Side-chain swaps in a minibinder against ArsR

The target was the DNA-binding transcriptional repressor ArsR from Spiribacter.

Target sequence: MGAEASALAVTLRGAEFHRIISDEGRLKMLTSLHEAGELDAEELAAALALEITETRRSLGELTASGLLAERRERFRIHYRLADGLPAWVTIALGAARH

Starting minibinder sequence: MSAEEVRRELERQIDELLRLFSRIIEELRRRLRDPGLSEEERRRLESILDDREYDRRYWRRVRRHGINERLALIVVQAILEAARASQ

Modelled complex:
């Protein structure tokens, strides 16, 4: 788990990141999580006025790409930015917020 | 920044990034010509080289076609700033 996140952070490239955040919904989810720290899918969908089904799909894709980490509760999944992301990623997300 | 200003700045910074990738690629190719490399080291360097060549191709395409220029500028600036800070 930690080794997998660390290995993915090492291989996460600027090209892949630019491609991922070129989708407006994914960018807004990432910037919202950057600001809030941790949110579940319902909170994100409500805050961003997005469909819940699409929001869950996008969060799953962002998790699979290594950008997000999950914290599981009984019937709820909370999301946060993954640990060990390169500093340039968090700098870019701060800049993209505007 | 106007769209035109973003495009000009992006082109400047992408060109800097492409020069960095080209230097890295040349160094990797130079190391791969060493007949003393172990098989393990060769595979490792080839993998890194493939990644850097993909990165260079991707950013050349962004430069040529102007794909998501404001976001590209943000990403390129962040990468270059991080690279400078690590030296």
């Amino acid at each position: 788990m930690g080794a997998e996140a660390s290995a993915l952070a090492v291989t996460l490239r600027g090209a892949e990141f630019h491609r991922i955040i070129s989708d407006e919904g994914r960018l807004k989810m990432l910037t919202s999580l950057h600001e809030a720290g941790e949110l579940d899918a319902e909170e994100l969908a409500a805050a961003l006025a997005l469909e819940i089904t699409e929001t869950r799909r996008s969060l799953g894709e962002l998790t699979a790409s290594g950008l997000l980490a999950e914290r599981r509760e009984r019937f709820r999944i909370h999301y946060r930015l993954a640990d060990g992301l390169p500093a340039w990623v968090t700098i870019a997300l701060g800049a993209a917020r505007h | 920044m106007s769209a035109e200003e973003v495009r000009r700045e992006l082109e400047r910074q992408i060109d800097e990034l492409l020069r960095l990738f080209s230097r890295i690629i040349e160094e990797l190719r130079r190391r791969l010509r060493d007949p003393g490399l172990s098989e393990e080291e060769r595979r490792r360097l080839e993998s890194i080289l493939d990644d850097r060549e993909y990165d260079r191709r991707y950013w050349r395409r962004v430069r040529r076609h102007g794909i998501n220029e404001r976001l590209a500028l943000i990403v390129v600036q962040a990468i270059l700033e991080a690279a400078r800070a690590s030296q």

All structures and binding changes described here were predicted by computation, and none was measured.

1. The first candidate carried E69D, at a helix 3 position with no stable contact with the target. Predicted affinity improved, and it became the running best. Asp69 made no stable contact either, but binder Ile67 now rested against target His18 and formed a backbone hydrogen bond with it, suggesting an indirect effect through the neighbouring loop.

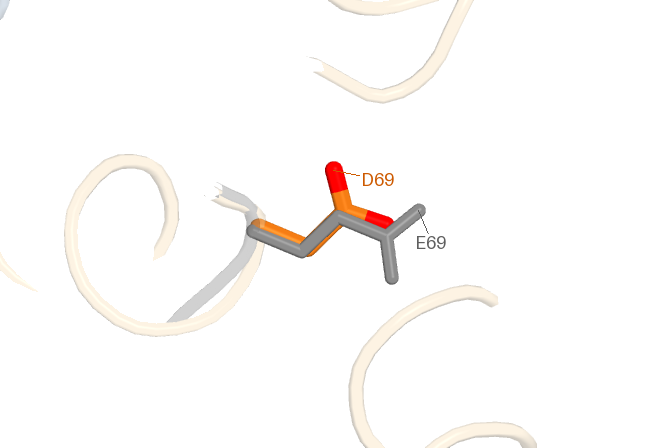
The E69D swap, with the old side chain gray and the new one orange; target residues, otherwise blue, are too distant to be drawn. Here and below, any dashes link polar atoms that lie close in one sampled model; the text follows the consensus of the predictions, so the two can differ.

2. Y58L replaced a helix 2 tyrosine that lay against target Ala15 and His18 and hydrogen-bonded to the latter. In its presence, predicted binding appeared greatly diminished. Leu58 touched target Ala15 and Glu16 but not His18, and the binder's loop lost hydrogen bonds to His18 and Ser22. The tyrosine probably helped anchor this region.

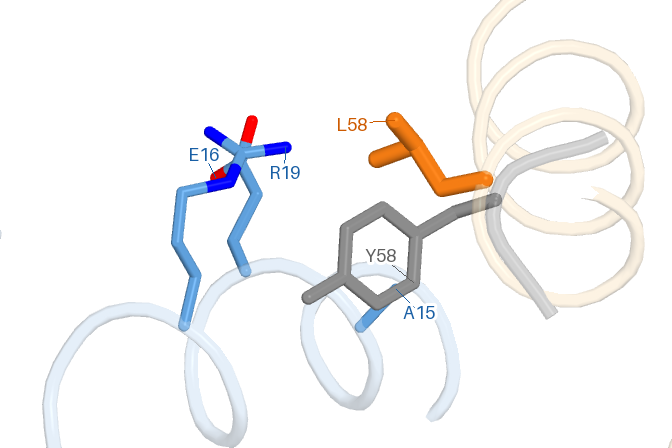
Y58L beside target Ala15, Glu16 and Arg19.

3. A72S+A78E changed two helix 3 alanines, the first touching target His18 and the second target Trp88, Ile91 and Ala92. With both swapped in, the binder ended up far weaker in the model. The pose shifted, Ser72 hydrogen-bonded to His18, and Glu78 retained only Trp88. A charge on a hydrophobic patch was a plausible cause, though this candidate could not separate the swaps.

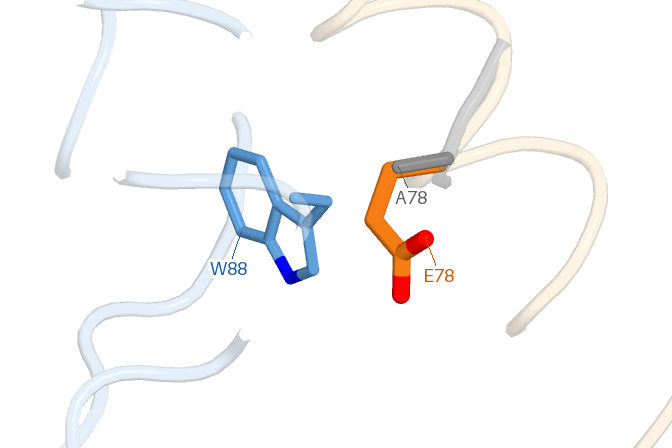
A78E beside target Trp88.

4. Y58R+L71V altered the tyrosine at target Ala15 and His18, together with a helix 3 leucine touching target Ile21 and Leu27. The computed effect on binding, judged against the running best, was a large reduction. No reliable bound arrangement emerged, so contacts could not apportion the loss.

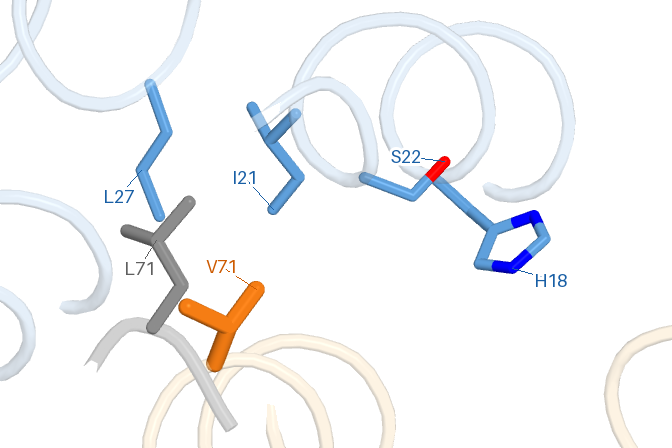
L71V with target His18, Ile21, Ser22 and Leu27.

5. A78E alone replaced the alanine facing target Trp88, Ile91 and Ala92. This binder was predicted to be a much weaker hit than the running best. It could not be placed on the target with confidence. Glutamate was thus damaging without A72S, probably because a carboxylate is costly to bury among nonpolar side chains.

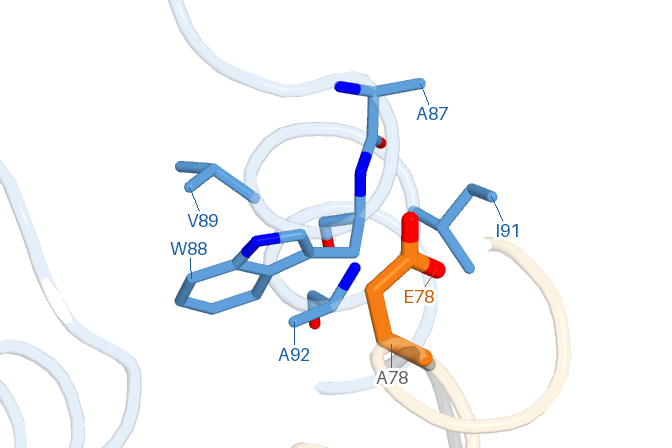
A78E laid onto the earlier pose, near target Trp88, Ile91 and Ala92.

6. Y58E put an acid in place of the ring that met target Ala15 and His18. Predicted affinity was severely compromised. The model found no dependable pose; presumably glutamate, although able to accept hydrogen bonds, could not supply the ring's broad packing surface.

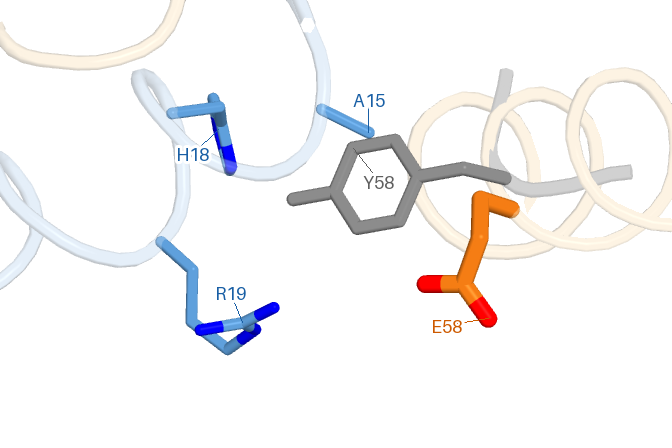
Y58E with target Ala15, His18 and Arg19.

7. D51W+A78W replaced a helix 2 aspartate salt-bridged to target Arg13 and the alanine against target Trp88, Ile91 and Ala92. With both tryptophans present, modelled binding appeared sharply diminished. Trp51 touched Arg13 without the charge pairing, Trp78 lost Ala92, and binder Leu71 and Ile74 lost target Leu27 and Ala96, respectively. The missing salt bridge, crowding along helix 3, or both could have been responsible.

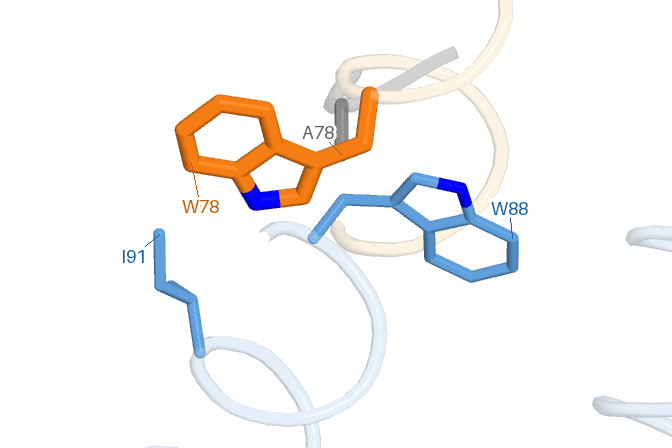
A78W beside target Trp88 and Ile91.

8. I79G removed a helix 3 side chain that leaned on target Trp88. The swap left a far weaker binder in the prediction. No trustworthy pose was obtained. Glycine likely both sacrificed hydrophobic contact and destabilized the helix.

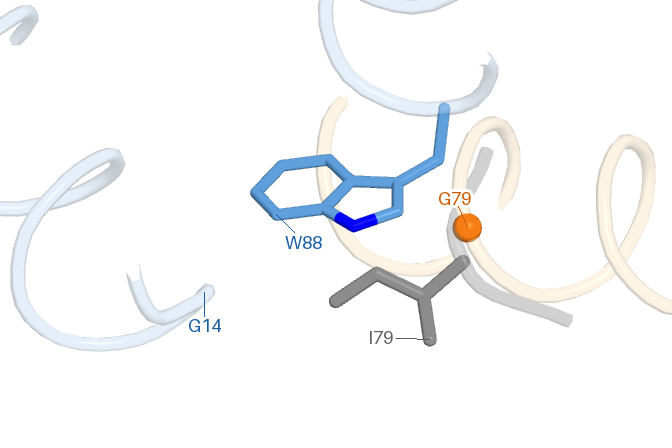
I79G laid onto the earlier pose, with target Gly14 and Trp88.

9. W59F reduced the size of a helix 2 aromatic residue that touched target His18 in the running best. The predicted effect on binding was an improvement, and the swap was kept alongside E69D. Phe59 lay against target Gly14, while binder Asp55 gained contact with Gly14 and hydrogen bonds to the backbone of Gly14 and Ala15. The smaller ring may have let helix 2 seat more closely, outweighing contacts that the binder's loop lost with target His18 and Ser22.

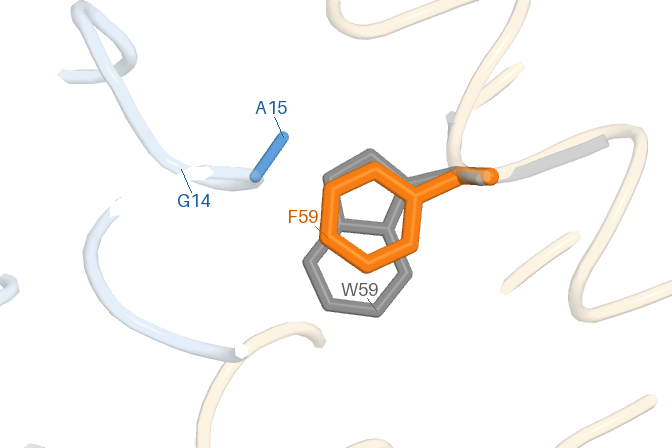
W59F beside target Gly14 and Ala15.

10. R56A+R61K changed two helix 2 arginines, neither in lasting contact with the target. The resulting binder was a stronger predicted hit than the running best, and both swaps were carried forward. Neither new residue engaged the target, but binder Ile67 and Asn68 gained backbone hydrogen bonds to target His18, while binder Asp69 lost its bond to that histidine. The benefit seemed indirect and could not be assigned to either swap.

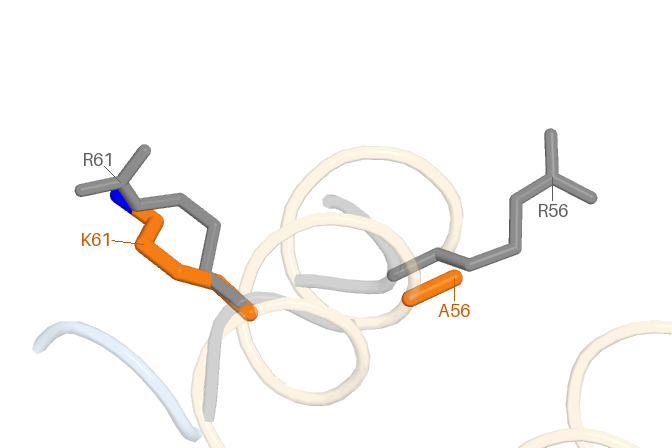
R56A+R61K, with no target residue near enough to be drawn.

11. D51E+L71A lengthened the acid paired with target Arg13 and truncated the leucine against target Ile21 and Leu27. Computed affinity was heavily compromised. Glu51 touched target Thr11 and Arg13 but formed no salt bridge, and Ala71 reached only Ile21. Keeping the charge had not preserved the pairing, although lost hydrophobic contact may have mattered as much.

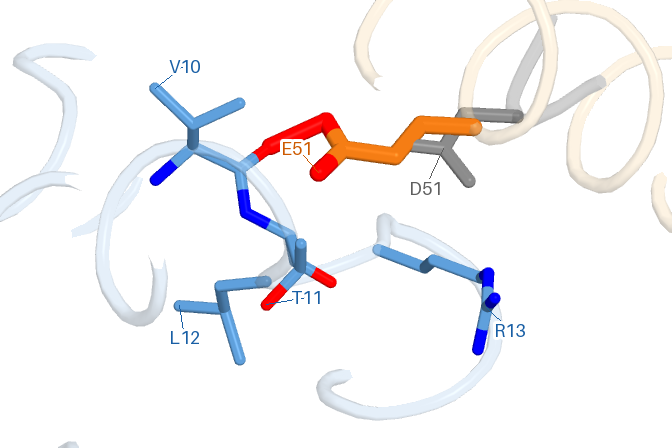
D51E with target Val10, Thr11, Leu12 and Arg13.

12. D51S+D55L removed two helix 2 acids, one salt-bridged to target Arg13 and the other hydrogen-bonded to the backbone of target Gly14 and Ala15. In the presence of these swaps, predicted binding appeared much diminished. The binder had no well-defined placement, consistent with at least one aspartate helping to position helix 2.

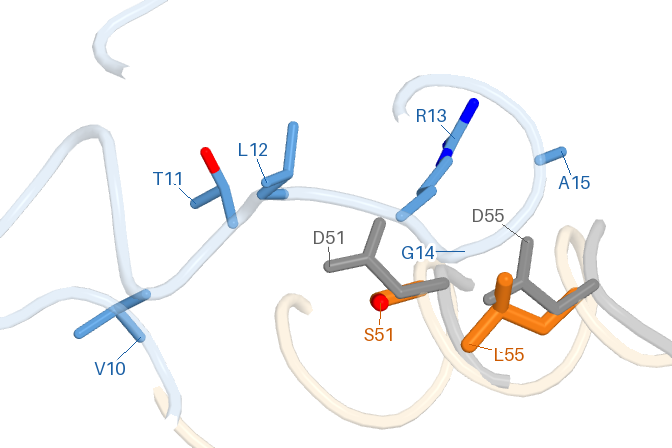
D51S+D55L laid onto the earlier pose, near target Arg13, Gly14 and Ala15.

13. F59L exchanged the ring on target Gly14 for a branched aliphatic side chain. With leucine swapped in, the design was expected to bind far more weakly. Leu59 held no stable contact, the pose moved, and binder Asp51 and Asp55 no longer packed against target Arg13. Since tryptophan had also served here, a flat ring probably suited the exposed backbone at glycine, with phenylalanine the better fit.

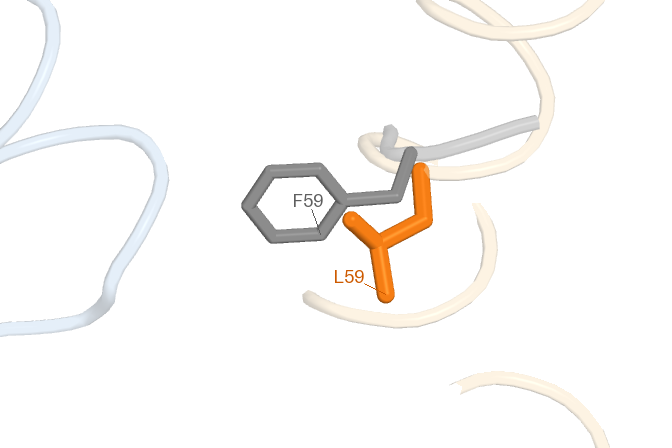
F59L, with no target residue near enough to be drawn.

14. Y58F deleted the hydroxyl of the tyrosine, which now touched target Ala15, His18 and Arg19 and hydrogen-bonded to His18. Judged against the running best, the effect on predicted binding was a reduction. Phe58 kept Ala15 and His18 but lost Arg19 and the hydrogen bond. The penalty was milder than those seen earlier for leucine and glutamate, suggesting that ring and hydroxyl both contributed.

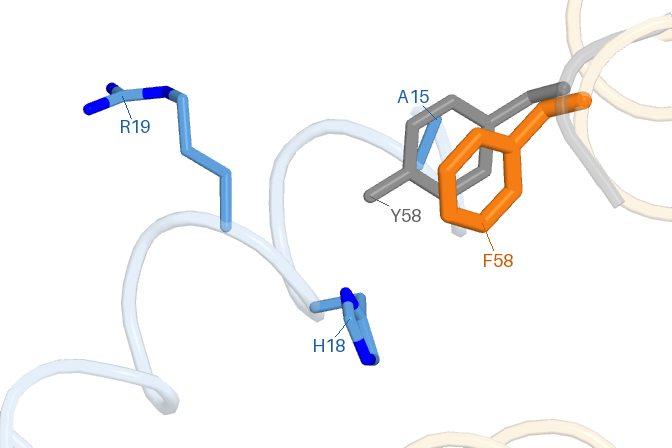
Y58F with target Ala15, His18 and Arg19.

15. N68L replaced a loop asparagine that made a backbone hydrogen bond to target His18 and another hydrogen bond to target Ser22. The binder with N68L was a weaker predicted hit than the running best. Leu68 made no persistent contact, and binder Ile67 also released His18. Asparagine's amide, which leucine lacks, probably helped hold the loop in place.

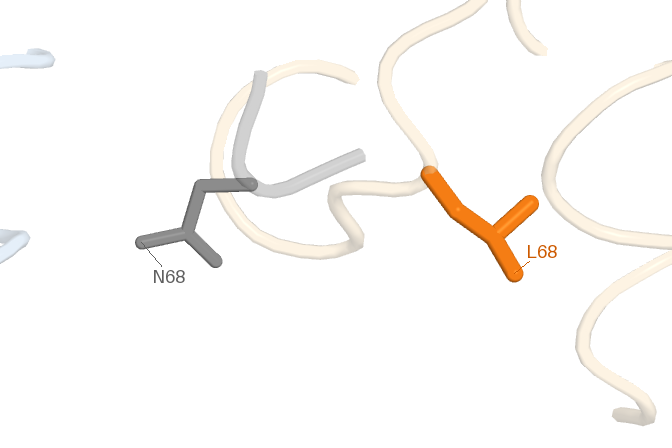
N68L, with no target residue near enough to be drawn.

16. I67M+E81L changed the loop residue against target His18 and a helix 3 glutamate touching target Ile91. Predicted affinity was essentially unaltered, and the swaps were not kept. Both new residues reproduced the old contacts, plausibly because a backbone hydrogen bond and simple aliphatic packing can be supplied by various residues.

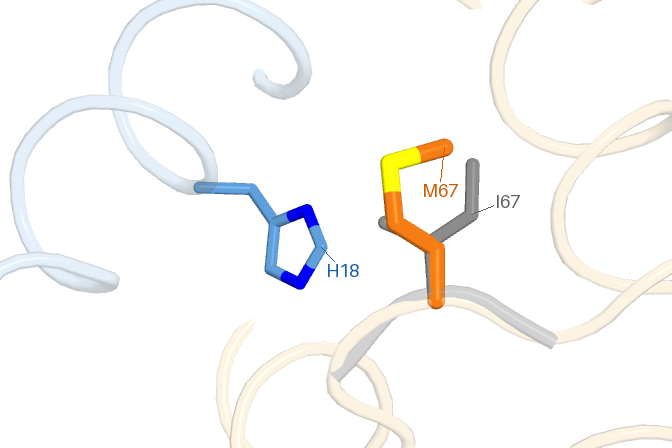
I67M beside target His18.

17. Y54F+D55L altered two helix 2 residues. The tyrosine touched target Arg13 and Ala15 and hydrogen-bonded to Arg19, and the aspartate bonded to the target backbone at Gly14 and Ala15. With this pair present, computed binding appeared greatly diminished. Both new residues kept some packing, but those hydrogen bonds vanished, the pose shifted, and binder Asp51 lost its salt bridge. Nonpolar contact apparently could not replace the polar anchoring, though neither swap was tested alone.

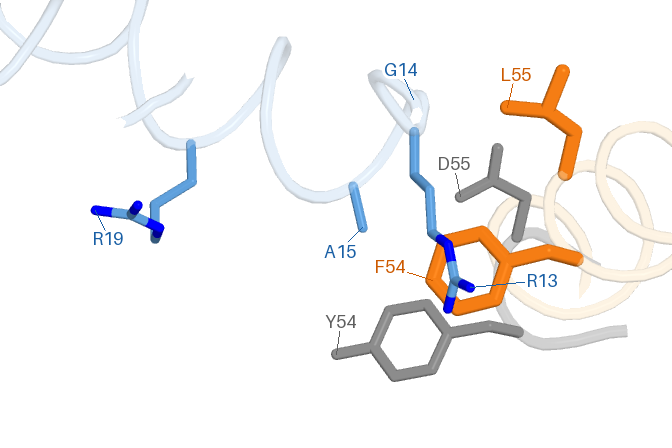
Y54F+D55L with target Arg13, Gly14, Ala15 and Arg19.

The best design overall was E69D+W59F+R56A+R61K, which had a confidently modelled interface and was predicted to bind far better than the starting design.

Final sequence: MSAEEVRRELERQIDELLRLFSRIIEELRRRLRDPGLSEEERRRLESILDDREYDARYFRKVRRHGINDRLALIVVQAILEAARASQ

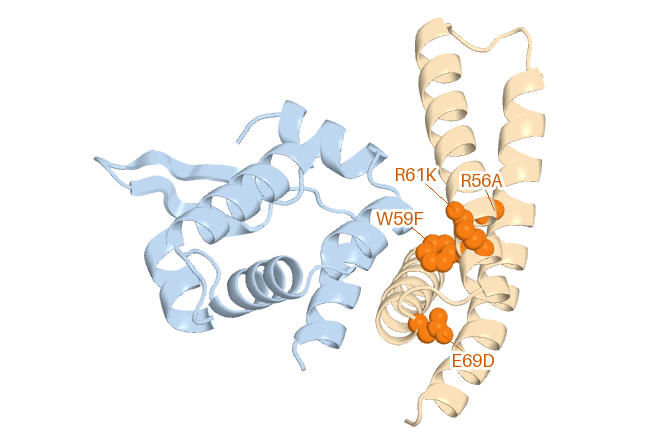
The final complex, with the target pale blue, the binder pale orange and the side chains that differ from the start as orange spheres.

Taken together, the predictions favored a binder with precise polar contacts on helix 2 and a hydrophobic face on helix 3. On helix 2 they favored Asp51 against target Arg13 and Asp55 against the backbone of target Gly14 and Ala15, although both aspartates were changed only in paired swaps. Single swaps supported tyrosine at binder position 58, offering ring and hydroxyl to target His18, and phenylalanine at 59, over target Gly14. In the binder's loop, they supported Asn68 beside target His18 and Ser22.

On helix 3, the predictions favored the small Ala78 and the bulkier Ile79 around target Trp88 and, less certainly, Leu71 spanning target Ile21 and Leu27. They disfavored glutamate at 78, glycine at 79, nonaromatic residues at 58 or 59, and nonpolar replacements for hydrogen-bonding side chains. Binder positions 67 and 81 tolerated the pair of swaps tried, and changes outside the direct contacts, at 69 and at 56 with 61, brought predicted gains while leaving the anchoring side chains in place.